# Editing an antibody Fv against ribonuclease P protein component

The target was the ribonuclease P protein component from Eubacteriales.

Target sequence: MNSSETLKLNKDFKRLYYRGKCAVSHTVVIYVQKNRTGRNRIGLTCGKAVGKAFLRNRAKRLMRESYRTLSPDIKKGYDIVIIARSAIREKKCGDVLKDLRFAMGKLDMLL

Starting Fv, numbered sequentially along each chain: VH: EVKLQESGAELVKPGASVKLSCKASGYNSRIPDADWVKQRPGQGLEWIGNIDIILGEINYNEKFKNKATLTVDTSSSTAYMQLSSLTSDDSAVYYCARGDLFSEDAFDDGLDFWGQGTSVTVSS VL: DIVMTQSQKFMSTSVGDRVSITCKASQNVGNYLSWYQQKPGKSPKPLIYWASNRHTGVPDRFTGSRSGTDFTLTISNVQSEDLADYFCEQILDVRSTFGAGTKLELK

Structure prediction before any mutation:
């Protein structure tokens, strides 16, 4: 993802937690909010129980790959945060993709 | 910035239970996640457990798994800890605390925000 | 459980001195260690995260460092307001653990 497609500032993450719509799945939670840019901006982070270092990097890689696969089917013009839950430690990319699709569907985010 | 307000001091008898509260206010107050920490008089800090409502996860220190029960009430932005079957060893100050929520470029930096502490005294 | 050992229970100092408070992890925790300051009757206050990064508002006379599993909080030019208890915490695991604390006292 290029820099114009990523959420980087802590305040942007907080805004989505505070004001965004939320959906929970087994491996991930998502928050979404409409933005004014016409493009999607994505933020990835992990819950505390995922662990540190390798485990967090693996979780972010799984989420990034799943989002990339699903992104052609996602509505545009939204800020999106994806948060790994501890269950992601025992799962593979296909599992995370399924959960991400489920959560996006719950929020009416699929084309 | 979040502010954490804990409930008042408790004087209780052995064998009783108490329920401590931790009310969040300020930014991010609709997310009443909390870590709970015990401090006996003149001693160090012991992590009891946490509840993360965003993720639907509860984690306990094994030592406290049968002593403490963590819950939240999102409508009141309040986290709770119930301590059961109290003994003199449970006499302590109990803090609620939480870290900040993070961007992709930030990692867990520990417990950024702390309540003022609730004193529990168990005496016969 | 990961045991955090602060072998010095008490340290005596004078205003203007340089002191070092130590904390040793029972296993490798990387840089995932925090330091807290606690004054009598108050809740802990965060000082350092990830071994060496100061929290916002913490004076630069506080510095953290790591050598393997040995962690050090150094206070240069000690001020009277720095007299407090200091605790380390490993934050590698969600099941965090604290050191027993070191009390910094005035000579």
């Amino acid at each position: 993802m290029n820099s114009s497609e990523t959420l980087k500032l802590n305040k942007d993450f907080k805004r989505l937690y505070y004001r965004g719509k939320c959906a929970v799945s087994h491996t991930v939670v998502i928050y979404v909010q409409k933005n004014r840019t016409g493009r999607n901006r994505i933020g990835l982070t992990c819950g505390k129980a995922v662990g540190k270092a390798f485990l967090r990097n693996r979780a972010k890689r799984l989420m990034r790959e799943s989002y990339r696969t699903l992104s052609p089917d996602i509505k545009k013009g939204y800020d999106i945060v994806i948060i790994a839950r501890s269950a992601i430690r025992e799962k593979k990319c296909g599992d995370v993709l399924k959960d991400l699709r489920f959560a996006m569907g719950k929020l009416d985010m699929l084309l | 910035e979040v502010k954490l307000q804990e409930s008042g001091a408790e004087l209780v008898k052995p064998g009783a239970s108490v329920k401590l509260s931790c009310k969040a206010s300020g930014y991010n107050s609709r997310i009443p996640d909390a870590d709970w920490v015990k401090q006996r008089p003149g001693q160090g800090l012991e992590w009891i457990g946490n509840i993360d409502i965003i993720l639907g996860e509860i984690n306990y220190n094994e030592k406290f798994k049968n002593k403490a029960t963590l819950t939240v009430d999102t409508s009141s932005s309040t986290a709770y800890m119930q301590l059961s079957s109290l003994t003199s060893d449970d006499s302590a100050v109990y803090y609620c605390a939480r870290g900040d929520l993070f961007s992709e470029d930030a990692f867990d930096d520990g417990l950024d925000f702390w309540g003022q502490g609730t004193s529990v005294t168990v005496s016969s | 459980d990961i045991v955090m050992t602060q072998s010095q229970k008490f340290m005596s100092t004078s205003v203007g001195d340089r002191v070092s408070i130590t904390c040793k992890a029972s296993q490798n925790v990387g840089n995932y260690l925090s330091w807290y300051q606690q004054k009598p009757g108050k809740s802990p206050k965060p000082l350092i995260y990830w071994a060496s990064n100061r929290h916002t508002g913490v004076p630069d006379r506080f510095t953290g460092s790591r050598s393997g599993t040995d962690f050090t909080l150094t206070i240069s030019n000690v001020q009277s307001e720095d007299l407090a208890d200091y605790f380390c915490e490993q934050i590698l695991d969600v099941r965090s653990t604290f050191g027993a604390g070191t009390k910094l006292e005035l000579k």

All structures and binding outcomes here were computed, and none was measured.

## Trial 1: heavy-chain G26P, I54V, D108E and light-chain L92Y

Together, heavy-chain G26P, I54V and D108E and light-chain L92Y made a poorer predicted binder than the starting reference. Originally, heavy-chain Ile54 in CDR-H2 lay against target Tyr31, heavy-chain Asp108 in CDR-H3 met target Lys48 and formed a salt bridge with Lys52, and light-chain Leu92 also touched Lys52. Heavy-chain Gly26 had no lasting contact. The variant could not be placed reliably, leaving the cause unknown.

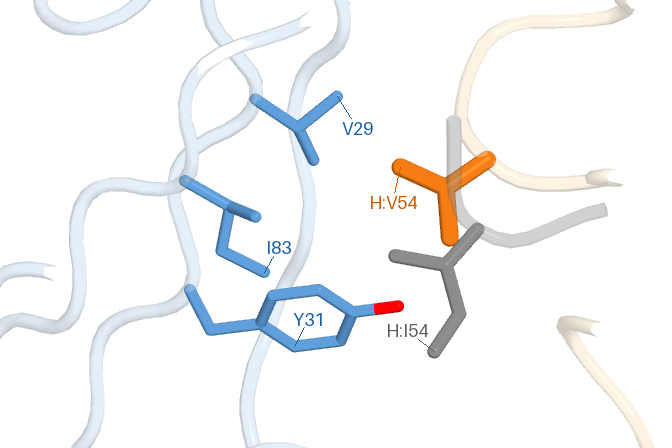
Heavy-chain I54V, overlaid on the earlier pose near target Val29, Tyr31 and Ile83, with the old side chain gray, the new one orange and target residues blue. Here and below, any dashes link polar atoms that lie close in one sampled model; the description keeps to bonds found in a majority of the models.

## Trial 2: heavy-chain L55G, D108Y and light-chain L92Y, V94M

With heavy-chain L55G and D108Y and light-chain L92Y and V94M, predicted binding was weaker. Heavy-chain Leu55 had rested among target Val29, Gly47, Ile83 and Arg85, and light-chain Val94 against target Lys48 and Ala49. Glycine would leave that first, largely nonpolar patch uncovered, but without a dependable pose no single edit could be blamed.

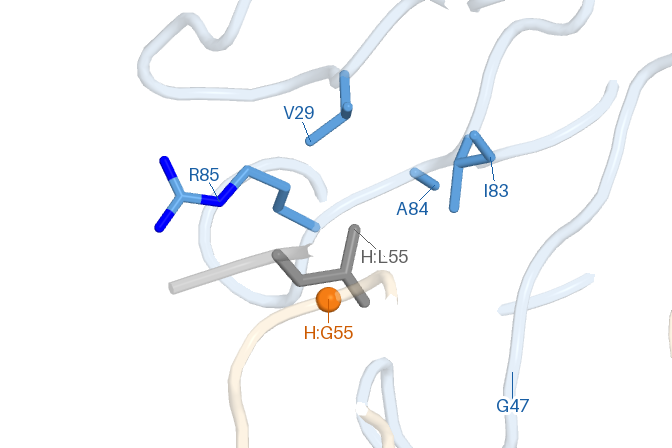
Heavy-chain L55G beside target Val29, Gly47, Ile83, Ala84 and Arg85.

## Trial 3: heavy-chain I54L, E104P, A106Y, F107N

Heavy-chain I54L, E104P, A106Y and F107N gave a better predicted binder, which became the reference. Leu54 kept the contact with target Tyr31 and also reached Tyr17. In CDR-H3, Glu104 had made a backbone hydrogen bond to target Lys60, whereas Pro104 nestled against target Lys8, Leu9, Asn10 and Phe13. Tyr106 reached target Lys48, where alanine had made no lasting contact.

Against these gains, Asn107 gave up phenylalanine's contact with target Arg56, and heavy-chain Ser103 left target Phe13. Broader nonpolar contact and a stiffer loop may have outweighed the losses, though the credit belonged to the four edits jointly.

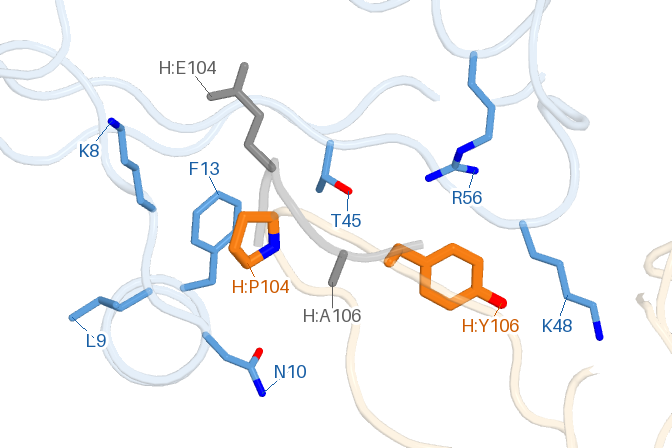
Heavy-chain E104P and A106Y with target Lys8, Leu9, Asn10, Phe13, Thr45, Lys48 and Arg56.

## Trial 4: heavy-chain I31M

Heavy-chain I31M was expected to hurt and was dropped. In CDR-H1, Ile31 had touched both Tyr17 and Tyr18 on a target helix, while methionine kept only Tyr17. A compact, branched side chain probably fitted these rings better than a long, flexible one.

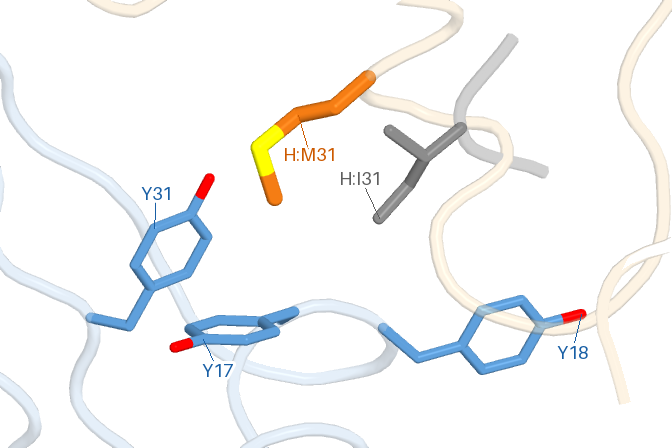
Heavy-chain I31M near target Tyr17, Tyr18 and Tyr31.

## Trial 5: heavy-chain G56A, D108Y and light-chain Y32F, L92I

Predicted affinity hardly moved with heavy-chain G56A and D108Y and light-chain Y32F and L92I, so the reference stood. Heavy-chain Ala56 preserved glycine's backbone hydrogen bond to target Arg85. Light-chain Phe32 still lay against target Lys52 without tyrosine's hydroxyl, while light-chain Ile92 only grazed it. Heavy-chain Tyr108 lost aspartate's salt bridge, which in this reference went to target Lys48. That bridge seemed dispensable, unless another edit compensated.

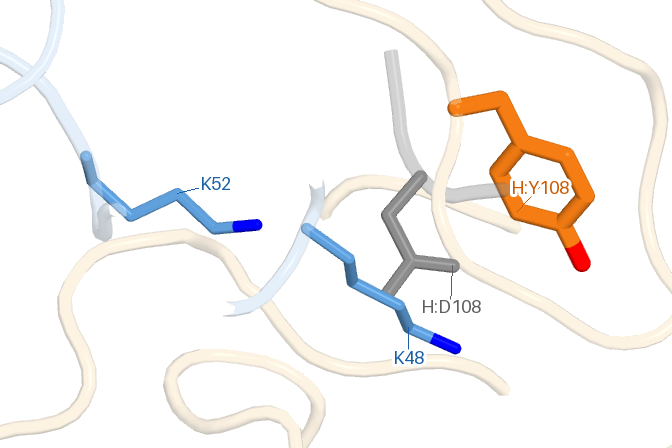
Heavy-chain D108Y near target Lys48 and Lys52.

## Trial 6: heavy-chain Y106W

Heavy-chain Y106W left predicted binding about the same and was not kept. Tryptophan maintained tyrosine's contact with target Lys48 and extended to Arg56. Aromatic rings can lie favorably along basic side chains, but the extra reach brought no evident benefit.

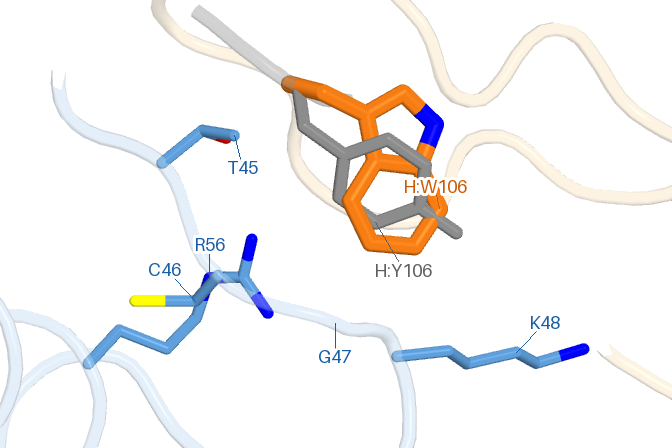
Heavy-chain Y106W with target Thr45, Cys46, Gly47, Lys48 and Arg56.

## Trial 7: heavy-chain L55F, L101F, P104H, D108G

Combining heavy-chain L55F, L101F, P104H and D108G produced a far poorer predicted binder. In the reference, Leu55 touched target Gly47 and Ile83, Leu101 met target Lys14, Pro104 fitted against the stretch from target Lys8 to Phe13, and Asp108 paired with target Lys48. No trustworthy pose emerged. Bulkier rings may have crowded these sites, or glycine may have loosened CDR-H3.

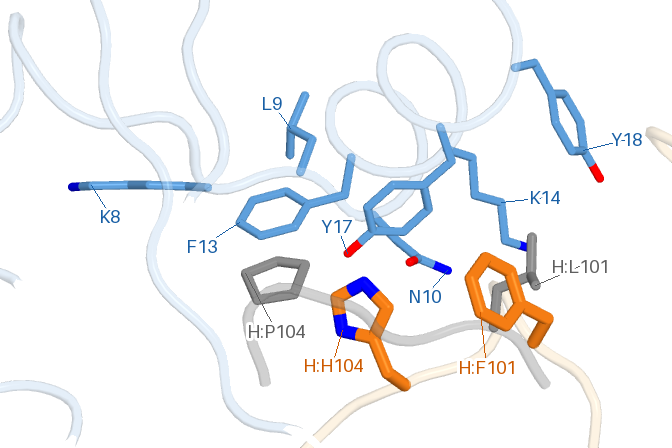
Heavy-chain P104H and L101F, overlaid on the earlier pose near target Lys8, Leu9, Asn10, Phe13, Lys14, Tyr17 and Tyr18.

## Trial 8: heavy-chain I53S

After heavy-chain I53S, predicted binding was stronger, and the edit entered the reference. Neither isoleucine nor serine held a contact with the target. Elsewhere, heavy-chain Glu57 settled against target Arg85, and heavy-chain Arg30 moved near target Arg19, a normally unfavorable meeting of positive charges. The smaller residue may have let CDR-H2 sit differently, but the contacts did not clearly explain the gain.

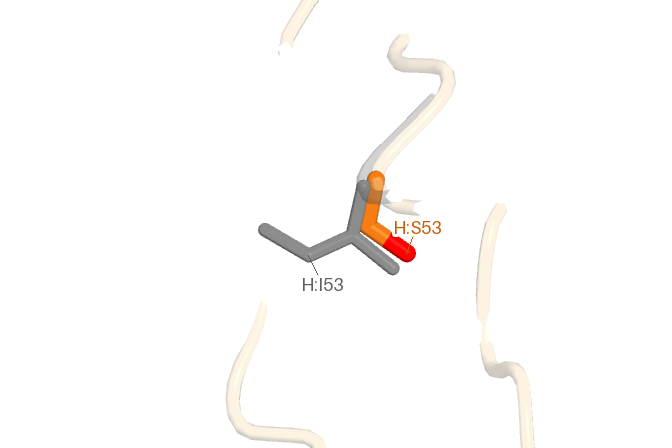
Heavy-chain I53S, with no target residue close enough to draw.

## Trial 9: heavy-chain L55V

Predicted affinity was higher with heavy-chain L55V, which was carried forward. Valine retained leucine's contacts with target Val29, Ile83 and Arg85, including the backbone hydrogen bond to Arg85, and also touched Gly47, as leucine had in some earlier models.

Nearby, heavy-chain Asp52 gained a hydrogen bond to the backbone of target Lys48, and the heavy-chain Leu54 backbone gained one to target Tyr31. Heavy-chain Arg30 moved away from target Arg19, although heavy-chain Ser103 lost a backbone hydrogen bond to target Thr45. The shorter side chain plausibly let CDR-H2 seat more snugly while still covering the nonpolar patch.

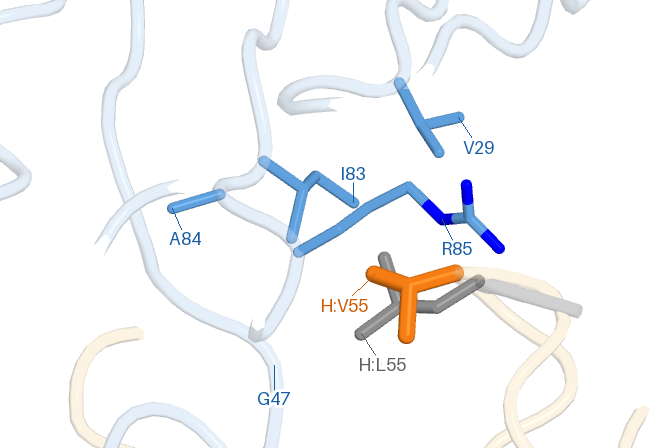
Heavy-chain L55V among target Val29, Gly47, Ile83, Ala84 and Arg85.

## Trial 10: heavy-chain N28T

Heavy-chain N28T was predicted to be roughly neutral and was set aside. Asn28 in CDR-H1 had hydrogen-bonded to target Lys14, whereas Thr28 bonded through its backbone to target Tyr18. Heavy-chain Tyr27 gained contact with Lys14 and a backbone hydrogen bond to Tyr18, while heavy-chain Glu57 slipped off target Arg85. These exchanges apparently balanced.

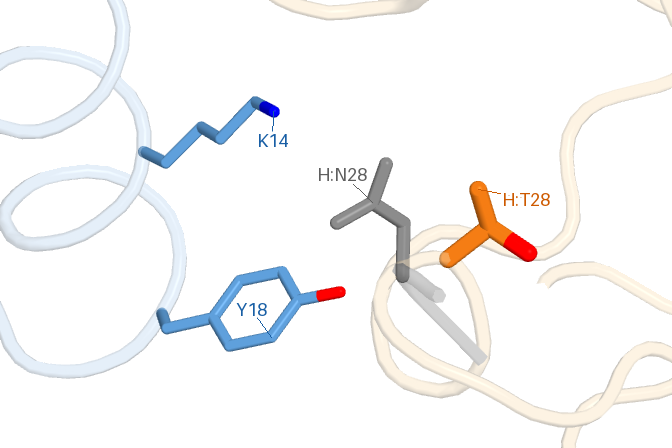
Heavy-chain N28T near target Lys14 and Tyr18.

## Trial 11: light-chain L92V

Light-chain L92V made a comparable predicted binder, leaving the reference unchanged. The shorter valine in CDR-L3 only brushed target Lys52, and light-chain Ile91 lost its backbone hydrogen bond to that lysine. Heavy-chain Asp52 gained contact with target Lys48. A close grip on Lys52 from this loop therefore seemed to matter little.

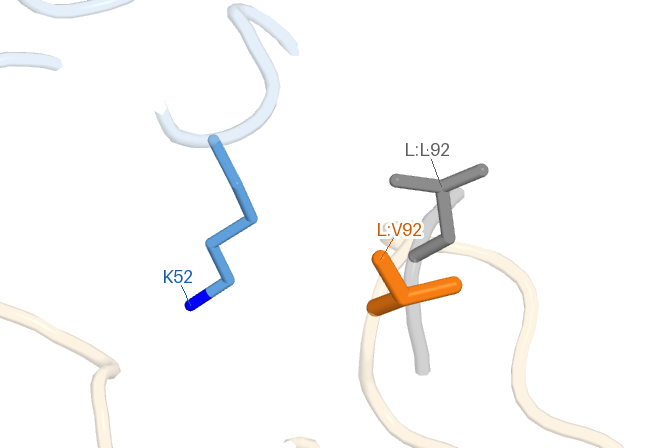
Light-chain L92V beside target Lys52.

## Trial 12: heavy-chain Y27F, R30E, L54F and light-chain L92Y

Predicted binding was much weaker with heavy-chain Y27F, R30E and L54F and light-chain L92Y. The edited heavy-chain positions kept their partners: Phe27 skimmed target Lys14, Glu30 lay against target Tyr18, and Phe54 met target Tyr17 and Tyr31. Light-chain Tyr92 made only marginal contact with target Lys52.

Backbone hydrogen bonds disappeared from heavy-chain Gly56 to target Arg85 and from light-chain Ile91 to Lys52. Since trial 11 had tolerated the latter loss, a disturbed CDR-H2 was one possible cause, but the contacts did not account well for so large a drop.

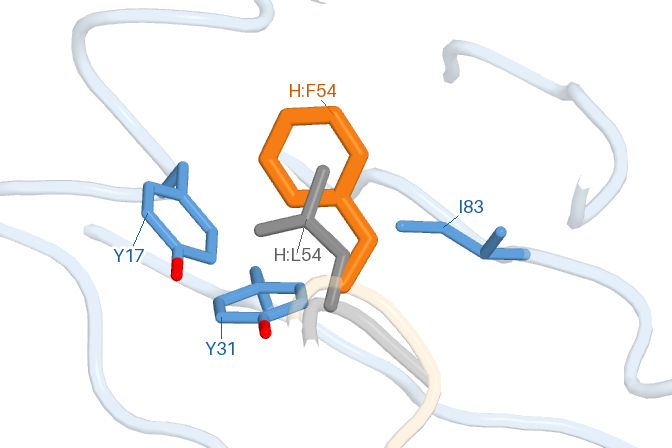
Heavy-chain L54F near target Tyr17, Tyr31 and Ile83.

## Trial 13: heavy-chain L54I, V55L, Y106V and light-chain L92G

Heavy-chain L54I, V55L and Y106V with light-chain L92G were expected to hurt greatly. The first two restored the starting residues facing target Tyr17, Tyr31 and the Val29 and Ile83 patch. The others shrank side chains that had touched target Lys48 and Lys52. The variant's placement was too uncertain to read new contacts. Undoing L55V probably contributed, given trial 9.

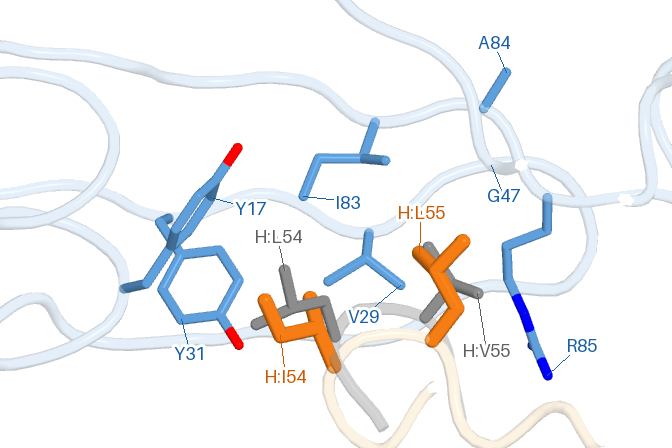
Heavy-chain V55L and L54I with target Tyr17, Val29, Tyr31, Gly47, Ile83, Ala84 and Arg85.

## Trial 14: heavy-chain D109N

Heavy-chain D109N had no clear effect on predicted affinity and was not adopted. Neither residue at this CDR-H3 position engaged the target, although heavy-chain Phe102 lost its backbone hydrogen bond to target Asn10. A negative charge without a partner apparently contributed little, even against this basic surface.

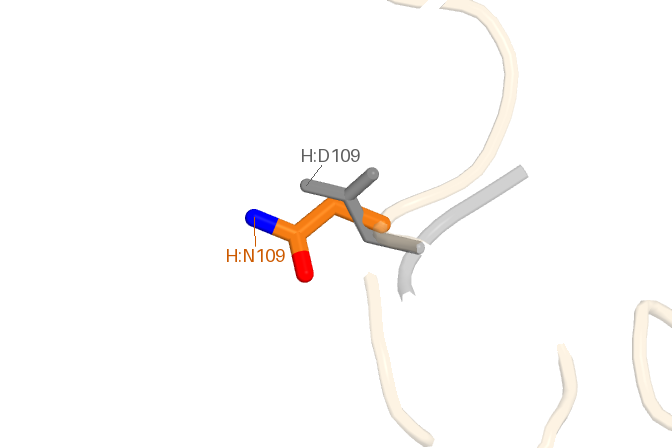
Heavy-chain D109N, with no target residue within drawing range.

## Trial 15: heavy-chain E57Q

With heavy-chain E57Q, predicted affinity was far lower, and the edit was rejected. Glutamine kept glutamate's hydrogen bonds to target Ser86, including to its backbone, but no longer lay against Arg85. Heavy-chain Asn28 gained contact with target Lys14.

The Arg85 contact had also vanished in trial 10 without a net penalty, so the missing charge was the likelier explanation. A carboxylate accepts hydrogen bonds more strongly than an amide and would be attracted to the neighboring arginine, even though no salt bridge was modelled.

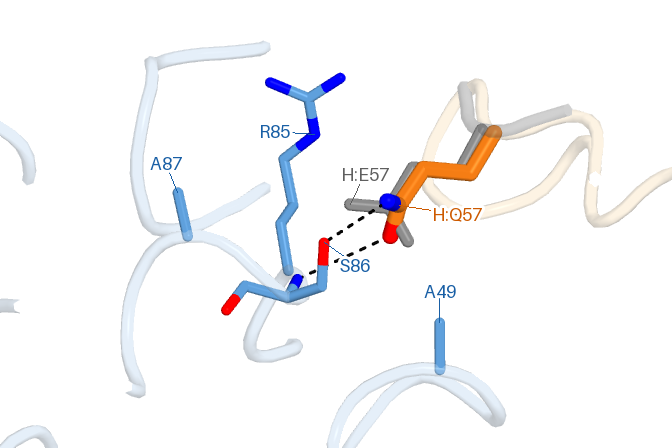
Heavy-chain E57Q near target Ala49, Arg85, Ser86 and Ala87.

## Trial 16: heavy-chain Y27S, G56R, Y106L and light-chain I91F

Heavy-chain Y27S, G56R and Y106L with light-chain I91F left predicted binding essentially level, and none was retained. Heavy-chain Arg56 added contact with target Val24, and light-chain Phe91 with target Lys52, each preserving its backbone hydrogen bond.

Heavy-chain Ser27 lost a faint contact with target Lys14, and heavy-chain Leu106 no longer reached target Lys48. Heavy-chain Pro104 also left target Asn10, and light-chain Leu92 left Lys52. Gains may have offset losses, or these contacts may all have been minor.

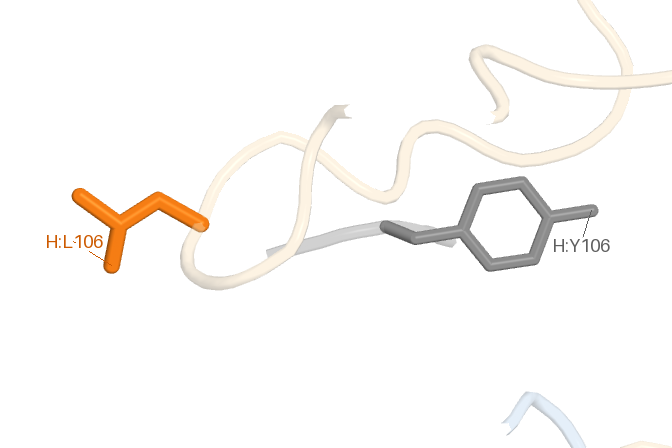
Heavy-chain Y106L, with the old binder laid onto the new pose and no target residue near enough to draw.

## Trial 17: light-chain L92K

Light-chain L92K was expected neither to help nor to hurt, and the reference remained. Lysine made only glancing contact with target Lys52, where leucine had rested. Heavy-chain Arg30 approached target Arg19, and heavy-chain Phe102 lost its backbone hydrogen bond to target Asn10. Tolerance of a positive charge here again suggested a permissive position.

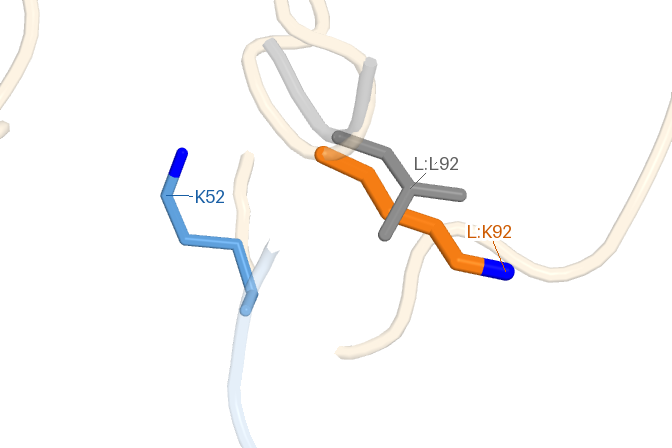
Light-chain L92K beside target Lys52.

## The final design

The best design came from trial 9 and was a far better predicted binder than the start, with a confidently modelled interface. It carried heavy-chain I53S, I54L, L55V, E104P, A106Y and F107N.

Final sequences: VH: EVKLQESGAELVKPGASVKLSCKASGYNSRIPDADWVKQRPGQGLEWIGNIDSLVGEINYNEKFKNKATLTVDTSSSTAYMQLSSLTSDDSAVYYCARGDLFSPDYNDDGLDFWGQGTSVTVSS VL: DIVMTQSQKFMSTSVGDRVSITCKASQNVGNYLSWYQQKPGKSPKPLIYWASNRHTGVPDRFTGSRSGTDFTLTISNVQSEDLADYFCEQILDVRSTFGAGTKLELK

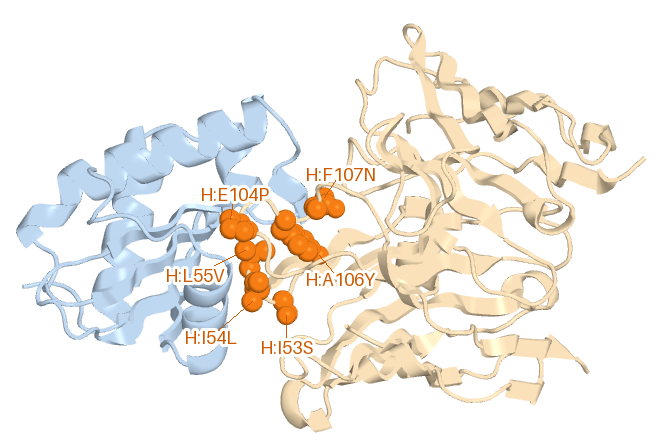
The final complex, with the target pale blue, the binder pale orange and side chains differing from the start as orange spheres.

## What this target wants from a binder

The clearest preferences lay in heavy-chain CDR-H2. The predictions favored serine over isoleucine at 53, a compact valine at 55 against target Val29, Gly47, Ile83 and Arg85, and negatively charged Glu57 beside target Arg85 and Ser86. They also favored branched heavy-chain Ile31 near the target's Tyr17 and Tyr18. Heavy-chain Leu54, Pro104, Tyr106 and Asn107 were supported only as a group.

Other final contacts were never tested by an edit: heavy-chain Phe102 lay against target Lys14, Tyr17 and Tyr18, while heavy-chain Asp35 and Asp105 formed salt bridges with target Lys48 and Lys60, respectively. Heavy-chain positions 28, 106 and 109 and light-chain position 92 tolerated the single edits tried.

The predictions argued against replacing heavy-chain Glu57 with a neutral amide or Ile31 with methionine. Glycine or phenylalanine at heavy-chain 55, phenylalanine at 54 and histidine at 104 deserved caution too, although each appeared only alongside other edits.